Engineer: The binder covers a patch of helices and neighbouring loops on a DUF2249 domain-containing protein from Vibrio. The target sequence is: MVNVTYLDVSELEPPQPMREICNTLATMSKGTVLHVFHRREPVPLYDMLREKYAFQHQQLQESCHHIYIWHLGDVKCEHYVRTALHANDRT

The starting antibody Fv, numbered sequentially along each chain, is: VH: QVQLVQSGAEVKKPGSSVKVSCKASGGNFSDSLIGWVRQAPGQGLEWMGVILPILGLTDYPQRFQGRVTITADESTATAYMELRSLRSDDTAVYYCARVSIKASGIGGMDYWGQGTLVTVSS VL: DIQMTQSPSSLSASVGDRVTITCRASDMVSDYLNWYQHKPGEAPKLLIYSATSLETGVPSRFSGSGSGTDFTLTINNLQPEDFATYYCQQIRNSPFSFGGGTKVEIK

Backbone model:
Amino acid sequence: MVNVTYLDVSELEPPQPMREICNTLATMSKGTVLHVFHRREPVPLYDMLREKYAFQHQQLQESCHHIYIWHLGDVKCEHYVRTALHANDRT
Amino acid sequence: QVQLVQSGAEVKKPGSSVKVSCKASGGNFSDSLIGWVRQAPGQGLEWMGVILPILGLTDYPQRFQGRVTITADESTATAYMELRSLRSDDTAVYYCARVSIKASGIGGMDYWGQGTLVTVSS
Amino acid sequence: DIQMTQSPSSLSASVGDRVTITCRASDMVSDYLNWYQHKPGEAPKLLIYSATSLETGVPSRFSGSGSGTDFTLTINNLQPEDFATYYCQQIRNSPFSFGGGTKVEIK
Repeated sequence: MVNVTYLDVSELEPPQPMREICNTLATMSKGTVLHVFHRREPVPLYDMLREKYAFQHQQLQESCHHIYIWHLGDVKCEHYVRTALHANDRT
Repeated sequence: QVQLVQSGAEVKKPGSSVKVSCKASGGNFSDSLIGWVRQAPGQGLEWMGVILPILGLTDYPQRFQGRVTITADESTATAYMELRSLRSDDTAVYYCARVSIKASGIGGMDYWGQGTLVTVSS
Repeated sequence: DIQMTQSPSSLSASVGDRVTITCRASDMVSDYLNWYQHKPGEAPKLLIYSATSLETGVPSRFSGSGSGTDFTLTINNLQPEDFATYYCQQIRNSPFSFGGGTKVEIK
């Protein structure tokens, strides 16, 4: 089973969204997907993350971004996120 | 009141390495992004890489071909940049800087160290 | 890698002039663009972040515009202390490359 941690930073002001994401990732175990709700895509963060993490982004509305982050190489988490993204597309 | 203080100037021979320190004060070091930039004589600014200490994440330009290593010691709030296999064209002023954190993730470099001159000559 | 092309490479202007400096990205960088001022013997100073946002403490005579691939730094009412070299930097994709710089000389 995959654990999901939800983090809504959409109403936080800088620098708090980045701090909350990084603090959560710092203690996140394998087998967990971090599901972030953000009002903007954190594009510059992605290049840093790819050393240790995998990620996917989905924009649902203009200021409604979902970012999924999990440990690189965790195939169960990867499968969960791919399934979740397909389900969101059909809603 | 963020301050970044770098180690002093160094003179090095080709083929050796250099390690520049960058001690931070007046902020939370663990979740700070520390970037490194250099400027060779008569040249522009060149990005060398960045570290996020709390996650142990680094990112480097491929052009340095694995010659650069950026590390951090959270207990002393100090970042380090090591450049190996030095060549004469590595002569430059090396800066560390704090990269600001914005809603989009990363912003600009808002606090800079004083710079460290590294001279590579035989 | 995203290459940043600045123009002009240098310019001369008088106190009170309006100066424009351009920066063009080789690929889409949206608004992930910064502007810096660099004076001899000093560390660089952040002027503009997110293409248009003025950094705290920077005089309002500085402004940034543009998005996507084409960006402009404008200095209105040029002052003697604005004699410096100016750099753009993209932070859309690593490596977070700088433009080649524009040296502003005051006559």

What does that surface offer?

Analyst: Its helices present hydrophobic residues, including L25, A26 and M48, to heavy-chain CDR-H2. CDR-H3 lies over target P15 and M18, while the light chain reaches target R40, V43 and D47. All structures and effects on binding here are computed, not measured. Each design is compared with the parent sequence, meaning the best one so far.

Engineer: What does heavy-chain I101Q do in CDR-H3?

Analyst: Predicted binding is essentially unchanged. Glutamine rests against target P15 and M18 just as isoleucine does, suggesting that the site tolerates a polar tip. The edit is not kept.

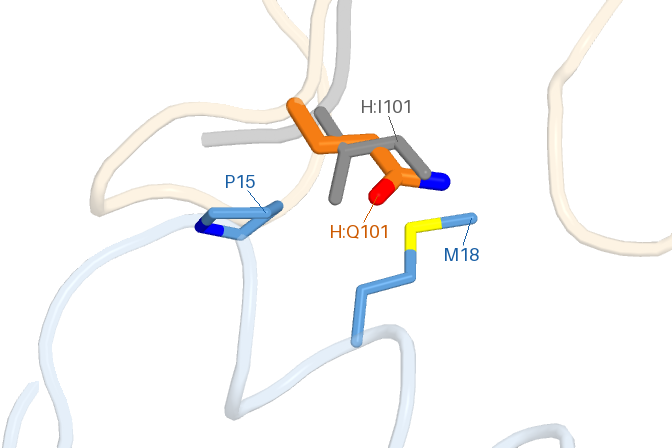
Heavy-chain I101Q beside target P15 and M18, with the old side chain gray, the new one orange and target residues blue. In every panel, a dashed line is a polar contact in that particular model; a bond that most other predictions lack is treated as absent in the text.

Engineer: And heavy-chain I101Y?

Analyst: This design is predicted to bind more tightly and becomes the parent sequence. Tyrosine retains target P15 and M18 and also reaches R19. Its broad ring probably covers enough extra surface to outweigh a lost contact between heavy-chain A103 and target P14.

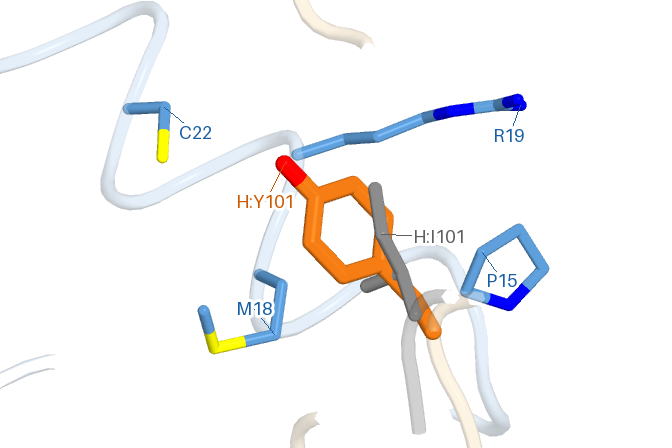
Heavy-chain I101Y with target P15, M18, R19 and C22.

Engineer: What about heavy-chain G56Y with light-chain I91F?

Analyst: Predicted binding is weaker, so both are dropped. Before and after, the CDR-H2 position only grazes target E51 and K52, and the CDR-L3 position only grazes P44. The rings seem to add bulk without useful contact, though neither edit can be blamed individually.

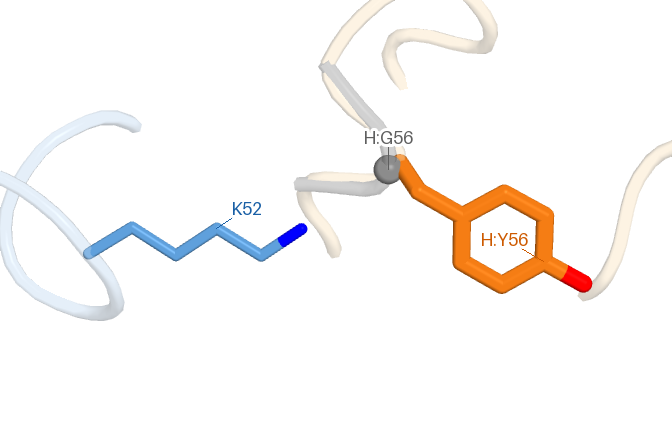
Heavy-chain G56Y near target K52.

Engineer: How does heavy-chain L55V fare in CDR-H2?

Analyst: It is predicted to bind more weakly, and leucine stays. Leucine nestles against target C22, L25 and A26. Valine keeps A26 and the backbone hydrogen bond to K52, but trades C22 and L25 for Y53. It is probably too short to fill this hydrophobic patch.

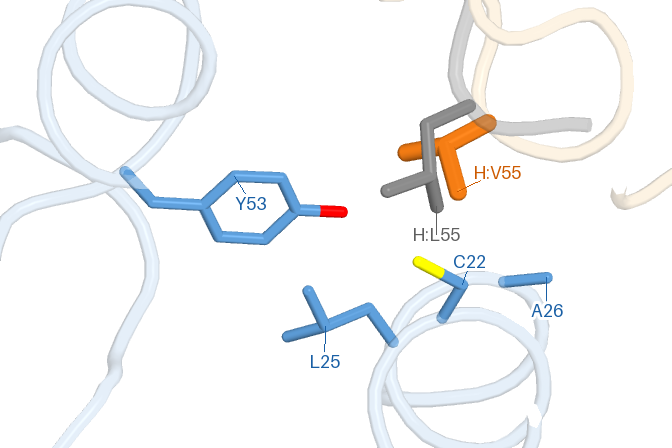
Heavy-chain L55V among target C22, L25, A26 and Y53.

Engineer: And heavy-chain L55N?

Analyst: Predicted binding is far weaker, so leucine stays again. No reliable bound arrangement emerges, leaving the new contacts unknown. Asparagine is close to leucine in size, but its amide would plausibly be costly to bury against target L25 and A26.

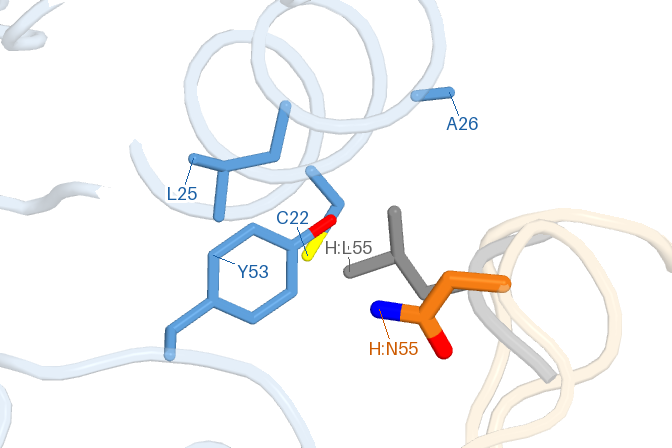
Heavy-chain L55N laid onto the parent sequence's pose, with target C22, L25, A26 and Y53.

Engineer: What happens with heavy-chain G105D in CDR-H3?

Analyst: Predicted binding is stronger, and the edit joins the parent sequence. Glycine merely brushes target M18, whereas aspartate lies against R40 and P42 and forms a salt bridge with R40. Matching that positive charge likely helps. Neighbouring heavy-chain S104 also gains contact with target P17 and a backbone hydrogen bond to H38.

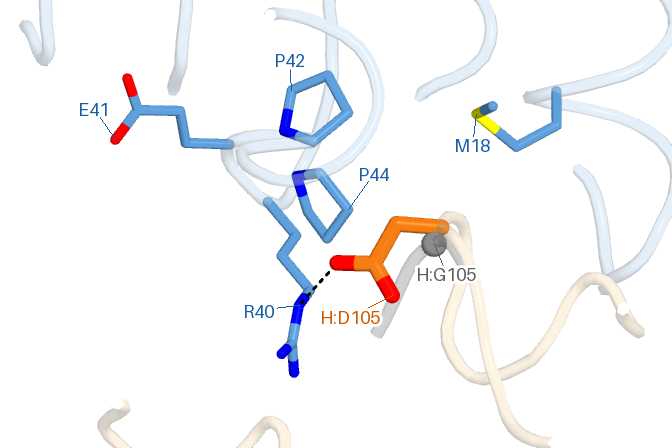
Heavy-chain G105D with target M18, R40, E41, P42 and P44.

Engineer: How about heavy-chain S104D plus light-chain I91M?

Analyst: The pair is predicted to bind more tightly, and both carry forward. Aspartate leaves serine's partners, target P17 and H38, for R39 and R40, forming a salt bridge with R39. Methionine, like isoleucine, hardly reaches target P44. Charge pairing is the more visible explanation, but the two contributions are not separated.

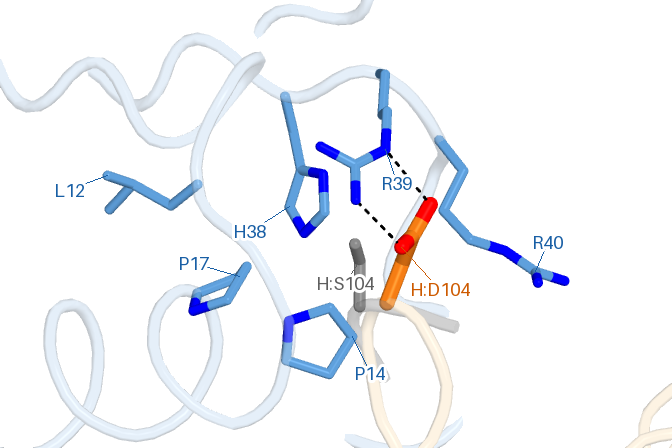
Heavy-chain S104D with target P17, H38, R39 and R40.

Engineer: What do heavy-chain L55K and Y101F do together?

Analyst: The design is predicted to bind much more weakly and is set aside. Lysine loses target L25, phenylalanine loses R19, and heavy-chain L57 comes away from target M48 and L49. A charge in the hydrophobic patch may unsettle CDR-H2, and removing tyrosine's hydroxyl may add to the cost.

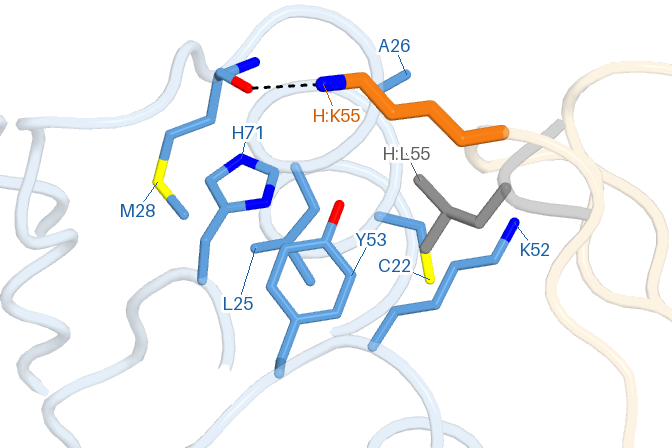
Heavy-chain L55K with target C22, L25, A26, K52 and Y53.

Engineer: And heavy-chain Y101F with light-chain R92G?

Analyst: Here too, predicted binding is far weaker, and neither is kept. Phenylalanine again holds target P15 and M18 without R19, while glycine in CDR-L3 gives up arginine's close contact with V43. Either loss could matter, since neither edit appears alone.

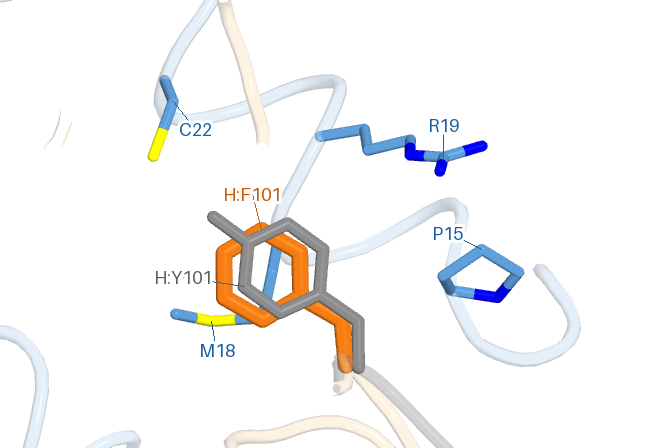
Heavy-chain Y101F beside target P15, M18, R19 and C22.

Engineer: What of heavy-chain Y101I and K102R?

Analyst: Much weaker binding is predicted, so the parent sequence stands. Restoring isoleucine removes the ring that reaches target R19, and the replaced lysine only skims P14. The complex cannot be modelled with confidence, so contacts cannot explain the size of the drop.

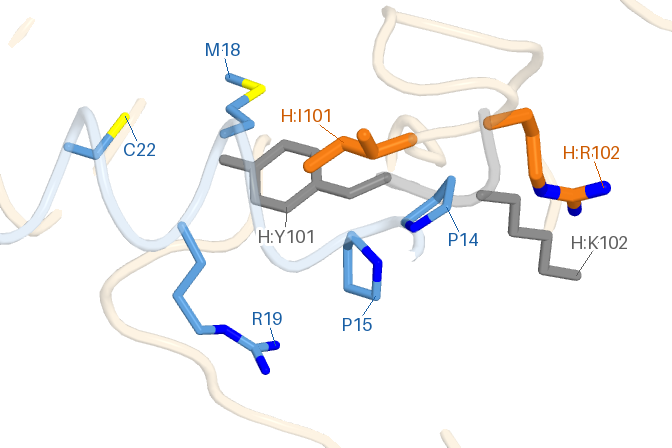
Heavy-chain Y101I and K102R with target P14, P15, M18 and R19.

Engineer: How does heavy-chain D104Q with light-chain Y32M compare?

Analyst: It is predicted to bind far more weakly, and both are discarded. Glutamine still meets target R40 but lacks the R39 salt bridge. In CDR-L1, tyrosine hydrogen-bonds to target R40 and the E41 backbone, whereas methionine keeps only the contact with P44. Together they appear to strip much of the polar network from this loop.

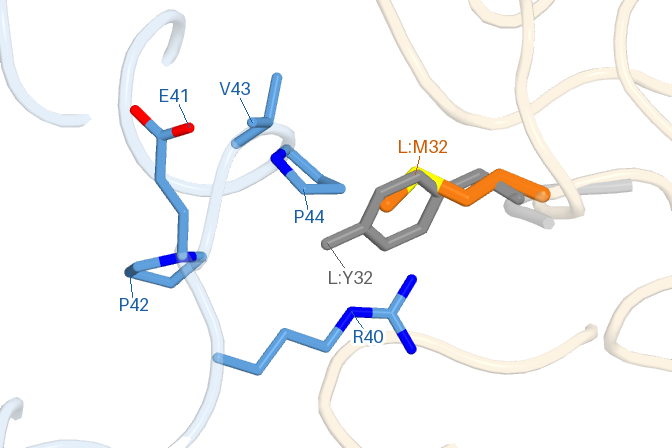
Light-chain Y32M with target R40, E41 and P44.

Engineer: What about heavy-chain L33I in CDR-H1?

Analyst: Predicted binding is weaker, so leucine remains. Both isomers touch target M48, but with isoleucine, heavy-chain L57 loses M48 and heavy-chain D31 loses a hydrogen bond to target N23. Branching nearer the backbone may nudge these neighbours out of place.

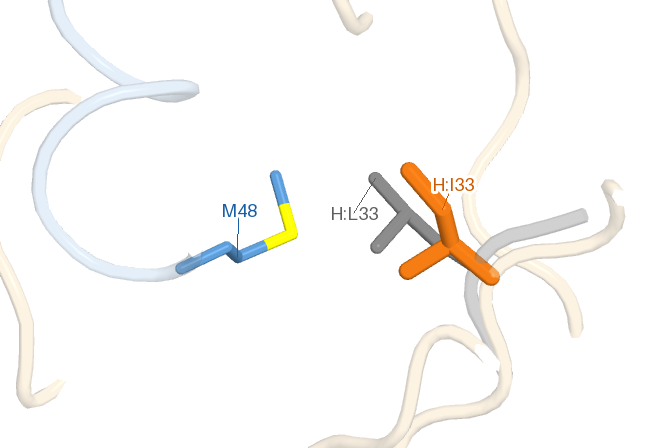
Heavy-chain L33I against target M48.

Engineer: And heavy-chain L52R with heavy-chain D104P?

Analyst: Predicted binding is much weaker, and the parent sequence is retained. There is no trustworthy structure to inspect. Arginine would put a charge where CDR-H2 leucine meets target C22, while proline would remove the acid paired with target R39 and constrain CDR-H3. Either could be responsible.

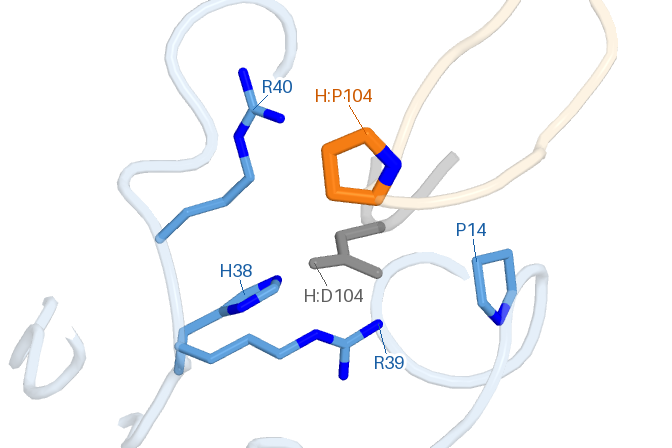
Heavy-chain D104P with target P14, H38, R39 and R40.

Engineer: What follows from heavy-chain T58L and D59E in CDR-H2?

Analyst: This design is predicted to bind more weakly and is not adopted. Threonine's backbone hydrogen bond to target E51 disappears, and leucine only brushes M48. Glutamate, like aspartate, makes little contact. The missing bond is a plausible cause, though the edits are not separated.

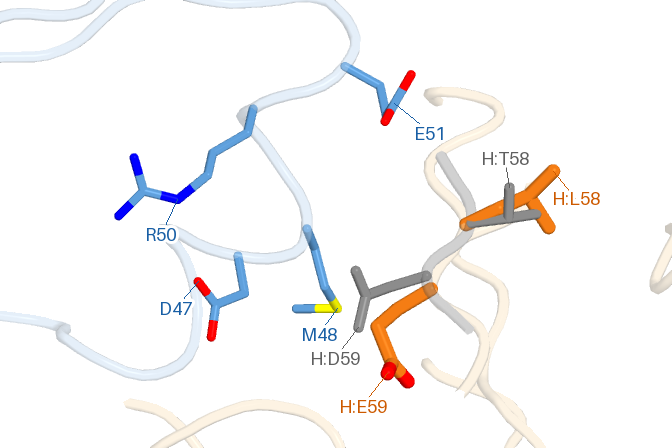
Heavy-chain T58L and D59E near target D47, M48, R50 and E51.

Engineer: How about heavy-chain D104L with light-chain D31G?

Analyst: Predicted binding is about the same, so the parent sequence stays. The salt bridges these aspartates make to target R39 and R40 vanish, as do the hydrogen bonds from light-chain Y32. New hydrogen bonds may compensate, from the heavy-chain A103 backbone to target R40 and from heavy-chain D105 to target H38. Neither replaced acid seems indispensable.

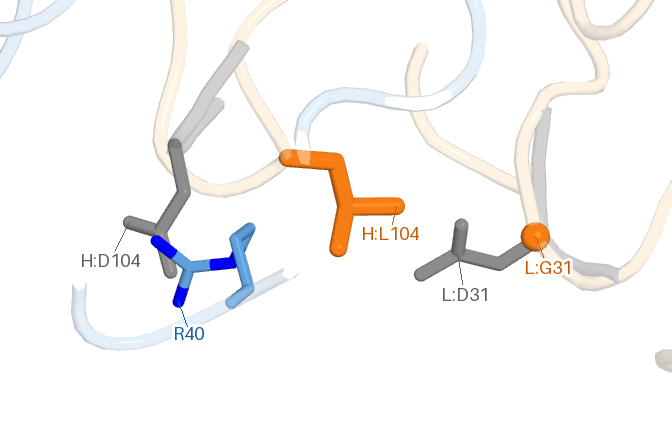
Heavy-chain D104L and light-chain D31G around target R40, with the old binder laid onto the new pose.

Engineer: What does light-chain S94R do in CDR-L3?

Analyst: It is predicted to bind far more weakly, so serine stays. Arginine preserves serine's backbone hydrogen bond to target D47, touches M48 and adds salt bridges to D47 and E51. However, it sits near positively charged target R50, and heavy-chain D59 ends up near negatively charged target E51. Repulsion and contacts lost elsewhere may outweigh the new bridges.

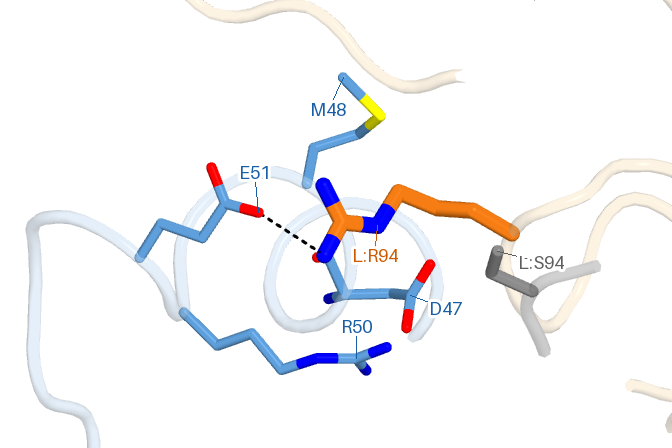
Light-chain S94R among target D47, M48, R50 and E51.

Engineer: Which design is best overall?

Analyst: The one carrying heavy-chain I101Y, S104D and G105D with light-chain I91M. Its predicted binding is far stronger than the starting design's, and its interface is modelled with confidence. Its sequence is: VH: QVQLVQSGAEVKKPGSSVKVSCKASGGNFSDSLIGWVRQAPGQGLEWMGVILPILGLTDYPQRFQGRVTITADESTATAYMELRSLRSDDTAVYYCARVSYKADDIGGMDYWGQGTLVTVSS VL: DIQMTQSPSSLSASVGDRVTITCRASDMVSDYLNWYQHKPGEAPKLLIYSATSLETGVPSRFSGSGSGTDFTLTINNLQPEDFATYYCQQMRNSPFSFGGGTKVEIK

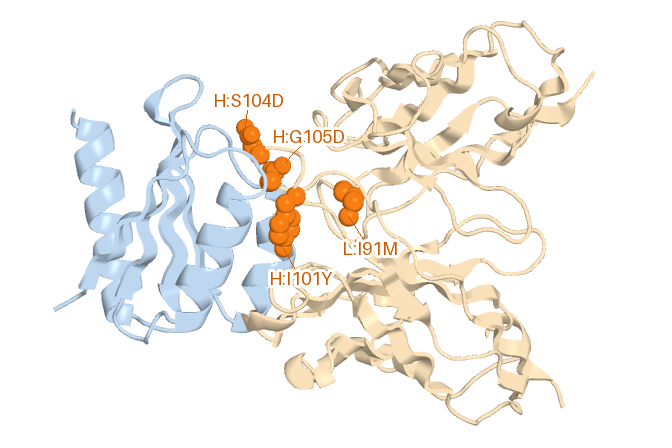
The whole final complex, with the target pale blue, the binder pale orange and side chains that differ from the start as orange spheres.

Engineer: So what does this target want from a binder?

Analyst: Over the helices, the predictions favor closely fitting hydrophobic side chains: heavy-chain L55 against target L25 and A26, and heavy-chain L33 and L57 around target M48. They also favor tyrosine at heavy-chain 101, spanning target P15, M18 and R19.

At the target's basic loop, they favor aspartate at heavy-chain 105, facing target R40. Heavy-chain D104 suits target R39 but appears replaceable when other bonds form. Along the adjoining stretch, the favored design keeps light-chain Y32, R92 and a small S94, plus the backbone bond from heavy-chain T58 to target E51.

The predictions argue against shorter or polar side chains at heavy-chain 55, isoleucine's branching at heavy-chain 33, and arginine at light-chain 94, where new salt bridges come with like charges close by.